Student: The target is the bacterial addiction module antidote protein of the HigA family: MRKTAKRRPPVHPGEILREEFMKGRDLSAYALSKGLGVPAPRVNDLINEKRGLSPDTARRLAAYFGNSVEFWMGLQADYEIELERDKCSDEELHAIVNAPSG

The starting nanobody is: EVQLVESGGGLVQPGGSLRLSCAASGFSVSTNNVGWFRQAPGQEREFVALIYWYRGVTDYEDSAKGRFTISRDNAKNTVYLQMNSLKPEDTGVYFCAAQKPRGVGRGDFAYWGQGTQVTVSS

Predicted structure:
């Protein structure tokens, strides 16, 4: 079992949506789903961190909240990168030979 | 009383760098969203960068991406804007601003500093 005293768990985009964008505005999952024009389960799964953030949802969130698609997709990318840090051992990575100079 | 005090502006050549500081009082940067805006003479203020209090996630306007970095130091209650690869188009007065409660996105800023002048010219 791996223990990292100072490393927080990866931040899921749904956590940011829930805590930063919905909680402070008293915005329900139902109201957000109506505003985005998507089924409520899509929003519920996202904020419960059961579903990743797709480009389609990112475009809708950016339009709704007045920020960028790149902000939302960046959150998803960062999340996926952090998940991968725990999957591949340092030994496996160090065994990978750098690409030859062209 | 909420106060935001900017510093670090100045004159720099194109391609140069500057680091702006925004010292906050009357609220905590660890629980409030803080951003940077800039205003060229005769222009509307425009959004530059935002750091959200929750997890410190950041948002940038298109021309700042890759050149500017917003950050904060909770212990000093200060927000920074590191500006690299500066261009003449970056010239203007840079304002630190704090977002209203329940504010979201790139708008709803209620508290503003006095601004600090940044001039990029050869």
């Amino acid at each position: 079992m791996r223990k990292t005293a100072k490393r927080r768990p990866p931040v899921h985009p749904g956590e940011i949506l829930r805590e930063e964008f919905m909680k402070g505005r008293d915005l329900s999952a139902y109201a957000l789903s109506k505003g985005l024009g998507v089924p409520a389960p899509r929003v519920n799964d996202l904020i419960n961190e059961k579903r990743g953030l797709s480009p389609d949802t990112a475009r809708r969130l950016a339009a709704y909240f007045g920020n960028s698609v790149e902000f939302w997709m960046g959150l998803q990318a960062d999340y996926e990168i952090e998940l991968e840090r725990d999957k591949c051992s340092d030994e496996e990575l160090h065994a990978i030979v750098n690409a030859p100079s062209g | 009383e909420v106060q935001l005090v900017e510093s670090g502006g100045g004159l720099v050549q194109p391609g140069g760098s500057l680091r702006l500081s925004c010292a906050a009082s009357g609220f905590s940067v660890s629980t409030n969203n803080v951003g940077w805006f800039r205003q060229a003479p005769g222009q509307e203020r425009e959004f530059v960068a935002l750091i959200y209090w929750y997890r410190g996630v950041t948002d940038y306007e298109d021309s700042a991406k890759g050149r500017f970095t917003i950050s904060r130091d909770n212990a000093k209650n200060t927000v920074y804007l590191q500006m690299n690869s500066l261009k003449p188009e970056d010239t203007g007065v840079y304002f630190c601003a704090a977002q209203k409660p329940r504010g979201v996105g790139r708008g709803d800023f209620a508290y503003w500093g006095q601004g600090t002048q940044v001039t990029v010219s050869s």

Tutor: All structures and binding changes here are computed predictions, not measurements.

Student: Numbering sequentially along each chain, what does Y54S in the nanobody's CDR2 do?

Tutor: The mutant is expected to be a weaker binder. Neither it nor the start is placed reliably on the target, so contacts cannot say why. The start remains the parent, the design we build on.

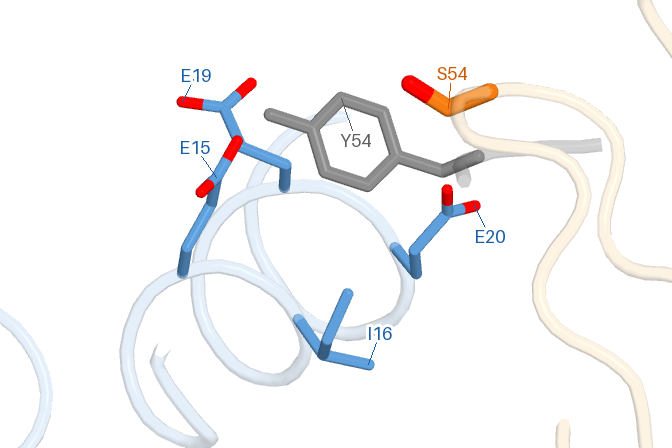
Y54S near target E15, I16, E19 and E20, with the old side chain gray, the new one orange and target residues blue. Only one of the repeated predictions is pictured each time, with dashes for its possible hydrogen bonds; a bond that most other predictions lack is treated as absent in the text.

Student: And V57L, also in CDR2?

Tutor: This one is expected to be a stronger binder and becomes the parent. The complex is now well defined, with L57 against the target's I16, F71 and L75. The longer side chain may reach this hydrophobic patch more easily.

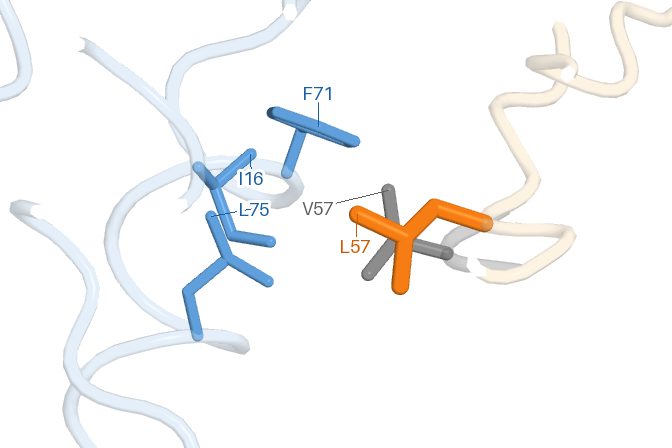
V57L with target I16, F71 and L75.

Student: What about W53K and Y54S together?

Tutor: Predicted binding is about the same, so the parent stays. At CDR2 position 53, a hydrogen bond to target E20 becomes a salt bridge. S54 also hydrogen-bonds to that glutamate, but gives up tyrosine's contacts with target E15, I16 and E19. Gains and losses may cancel.

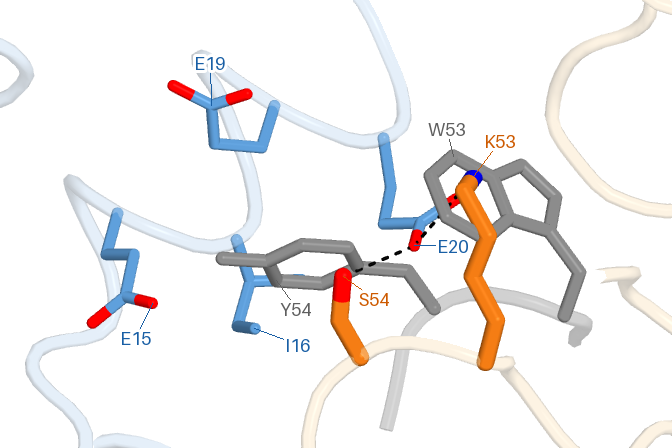
W53K and Y54S with target E15, I16, E19 and E20.

Student: Suppose Y54S comes with R102G in CDR3?

Tutor: Expect a much weaker binder, with no dependable placement. Both tyrosine's broad packing and R102's salt bridge to target D26 are removed, and this pair alone cannot divide the blame.

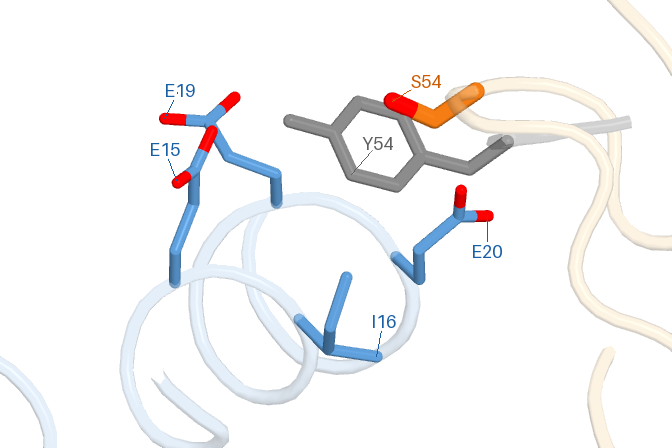
Y54S with target E15, I16, E19 and E20.

Student: How does D59F in CDR2 fare?

Tutor: It is expected to be a much weaker binder. D59 hydrogen-bonds to target S68 and rests against target F71. Phenylalanine cannot make that bond and may be too bulky, though the mutant's pose is uncertain.

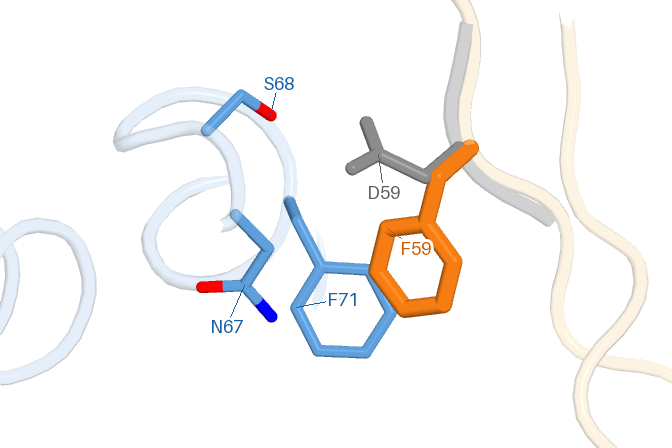
D59F laid onto the parent's pose, with target N67, S68 and F71.

Student: And R102G alone?

Tutor: A much weaker binder is expected, without a settled pose. R102 lies along target R25, shares a backbone hydrogen bond with it, and pairs with target D26. Glycine has neither the reach nor the charge, so CDR3 probably loses an anchor.

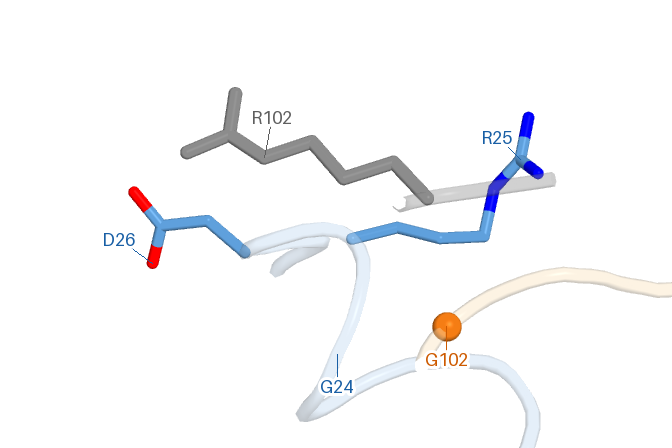
R102G with target G24, R25 and D26.

Student: What if G107R, also in CDR3, accompanies R102G?

Tutor: That is expected to be a weaker binder than the parent, though the drop is smaller than with R102G alone. G107 has no consistent target contact. The new arginine may restore useful positive charge, but the pose is too uncertain to identify a partner.

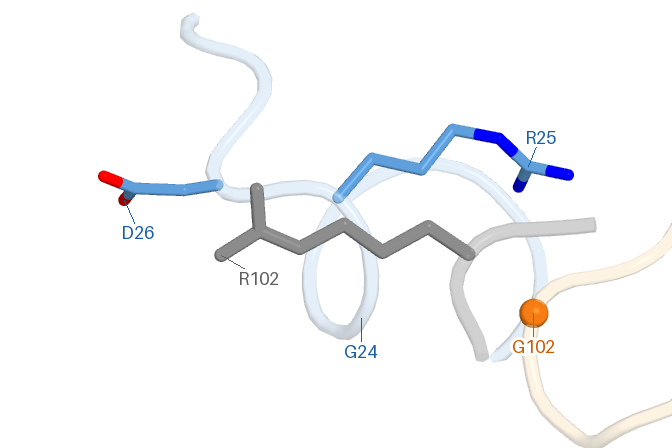
R102G from this pair, with target G24, R25 and D26.

Student: What do V104F and G105A do in CDR3?

Tutor: They are expected to give a much weaker binder, with no clear docking. V104 sits against target R25 and F65, while G105 grazes target F21, F65, G66 and N67. Enlarging either might crowd the loop.

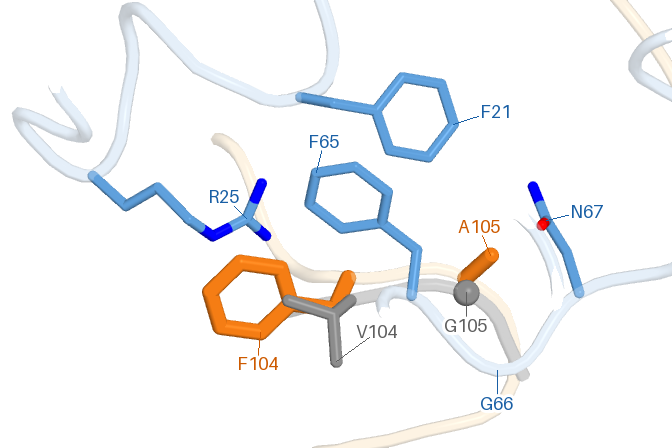
V104F and G105A laid onto the parent's pose, with target F21, R25, F65, G66 and N67.

Student: And V104Y with R106K?

Tutor: The prediction is a weaker binder, again of uncertain pose. In the parent, R106 leans on target N67, and its backbone hydrogen-bonds to that of target G66. Lysine keeps the charge, so arginine's shape or valine's compactness may matter.

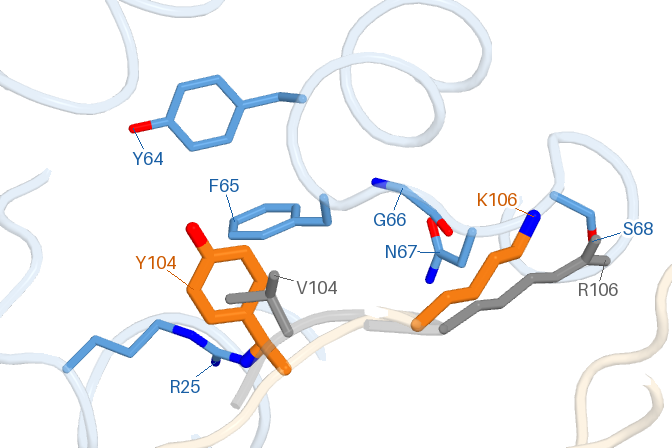
V104Y and R106K with target R25 and Y64 through S68.

Student: How about G105V with R106N?

Tutor: This mutant is expected to be a much weaker binder and cannot be placed reliably. Valine adds branching close to the target, while asparagine removes length and charge. Either could disturb the loop beside target G66 and N67.

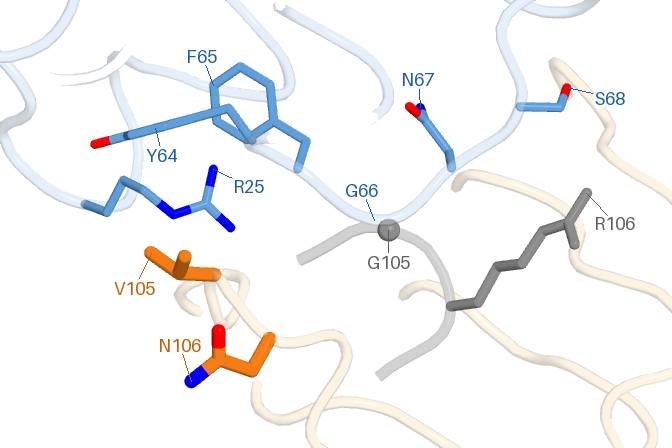
G105V and R106N laid onto the parent's pose, with target R25 and Y64 through S68.

Student: What does W53K do by itself?

Tutor: It is expected to make a stronger binder, so the parent now carries W53K and V57L. Tryptophan's hydrogen bond to target E20 becomes a salt bridge, and the nanobody's Y54 gains a backbone hydrogen bond to the same glutamate. A positive, flexible side chain seems to suit this acidic spot.

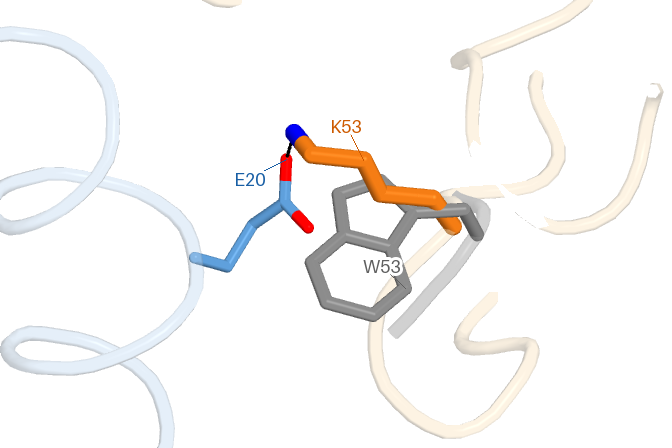
W53K with target E20.

Student: On that parent, what about D59Y?

Tutor: A much weaker binder is expected, with no trustworthy pose. D59 touches target F71 here. Both aromatic replacements fare poorly, suggesting that a ring does not fit or that the carboxylate matters.

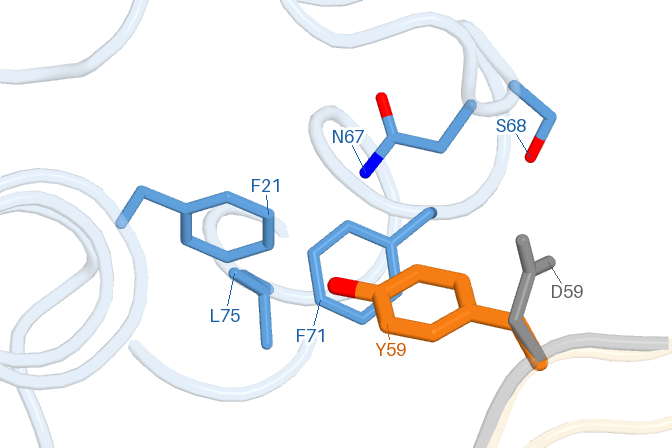
D59Y laid onto the parent's pose, with target F21, N67, S68, F71 and L75.

Student: And G105V alone?

Tutor: It is expected to be a weaker binder. The backbone hydrogen bonds from G105 to target F65 and from R106 to target G66 disappear, and valine only brushes target R25 and Y64. Glycine probably lets the backbones approach closely.

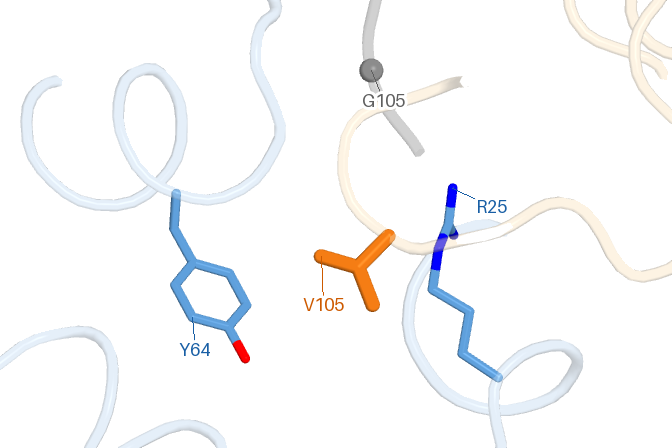
G105V, with the parent laid onto the mutant's pose, beside target R25 and Y64.

Student: What happens with Y52H and R55L in CDR2?

Tutor: Expect a much weaker binder, its placement unresolved. Y52 nestles against target E20, F21 and F71 and hydrogen-bonds to target N67. R55 contacts target V11 and forms a salt bridge with target E15. The smaller ring, the lost charge or both could be responsible.

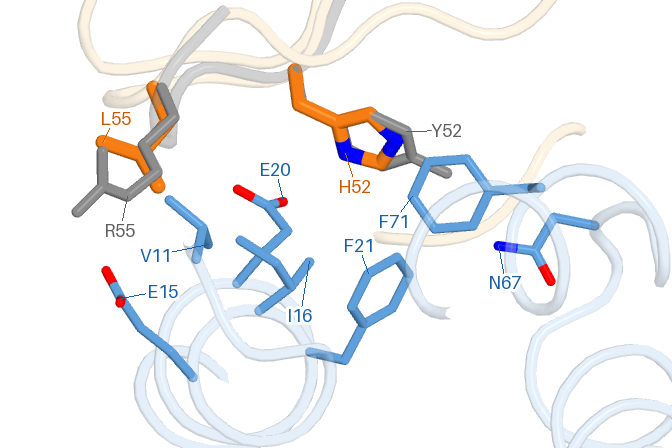
Y52H and R55L laid onto the parent's pose, with target V11, E15, E20, F21, N67 and F71.

Student: And Y54L?

Tutor: That is expected to be a weaker binder. Leucine still meets target I16 and E20 but loses the hydrogen bonds to target E15 and E20. Those from nanobody Y52, G105 and R106 go too. Hydrophobic packing alone seems insufficient here.

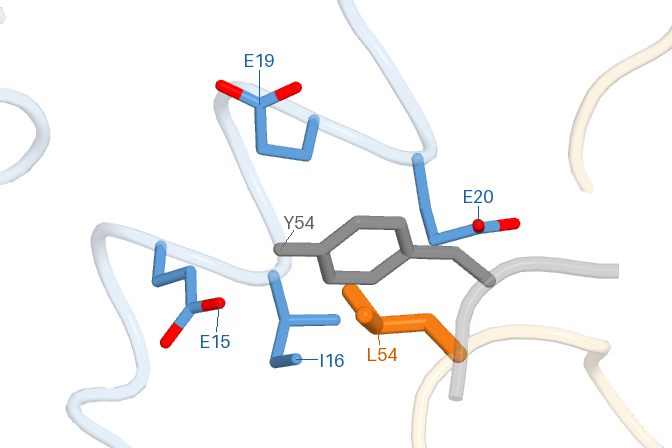
Y54L with target E15, I16, E19 and E20.

Student: What about Y54S with L57V?

Tutor: This mutant is expected to be a much stronger binder and becomes the parent. S54 holds target E20 through backbone and side-chain hydrogen bonds, and V57 covers the same patch as leucine. Nanobody R55 gains a hydrogen bond to the target's P9 backbone, and V104 gains contact with target F21, although the hydrogen bonds from Y52, G105 and R106 are lost.

The earlier W53K and Y54S mutant differs only in having L57, so valine is favored alongside K53 and S54. Perhaps the smaller residues together let CDR2 seat better.

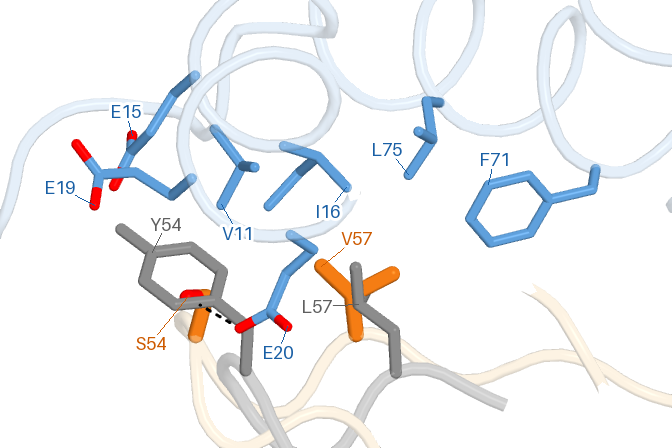
Y54S and L57V with target V11, E15, I16, E19, E20, F71 and L75.

Student: And R55I?

Tutor: A much weaker binder is expected, with no reliable pose. Isoleucine can replace neither the salt bridge to target E15 nor the hydrogen bond to target P9. These apparently outweigh any repulsion between R55 and the nearby target R8.

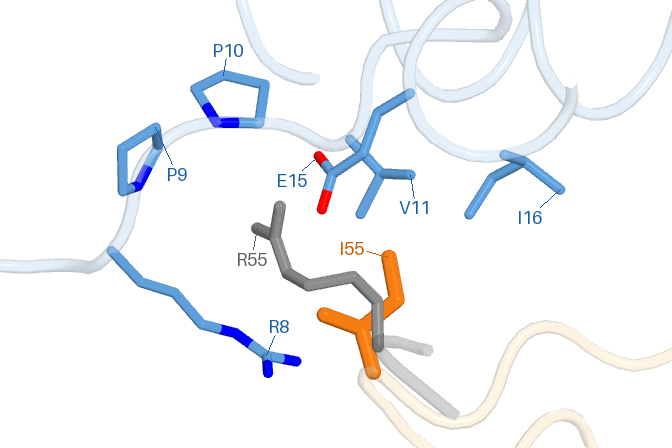
R55I laid onto the parent's pose, with target R8, P9, V11 and E15.

Student: Which design ranks highest overall?

Tutor: The one that differs from the start by W53K and Y54S, with valine back at 57. It is expected to be a much stronger binder than the start: EVQLVESGGGLVQPGGSLRLSCAASGFSVSTNNVGWFRQAPGQEREFVALIYKSRGVTDYEDSAKGRFTISRDNAKNTVYLQMNSLKPEDTGVYFCAAQKPRGVGRGDFAYWGQGTQVTVSS

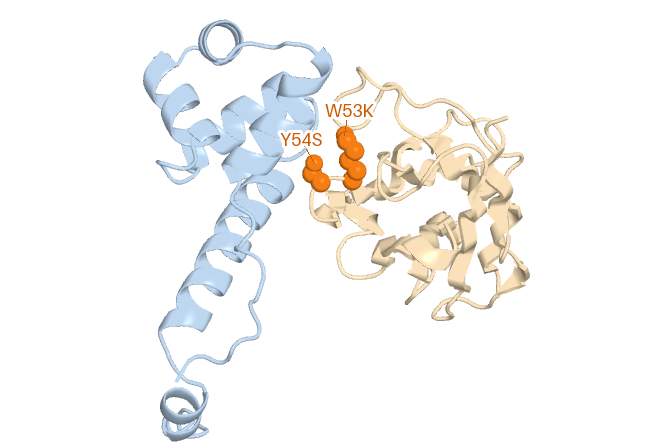
The final complex, with the target pale blue, the nanobody pale orange and side chains that differ from the start as orange spheres.

Student: So what does this target want from a binder?

Tutor: The predictions favor surrounding target E20 with a positive K53 and hydrogen bonds from S54 and CDR1's N33, while R55 and R102 pair with target E15 and D26. Aromatic Y52 and compact V57 and V104 cover the hydrophobic surface formed by target I16, F21, F65, F71 and L75, and R106 rests on target N67.

They disfavor aromatics at 59, valine in place of G105, and losing arginine at 55 or 102. Positions 53, 54 and 57 are best judged together, since serine at 54 comes out ahead only with both K53 and V57.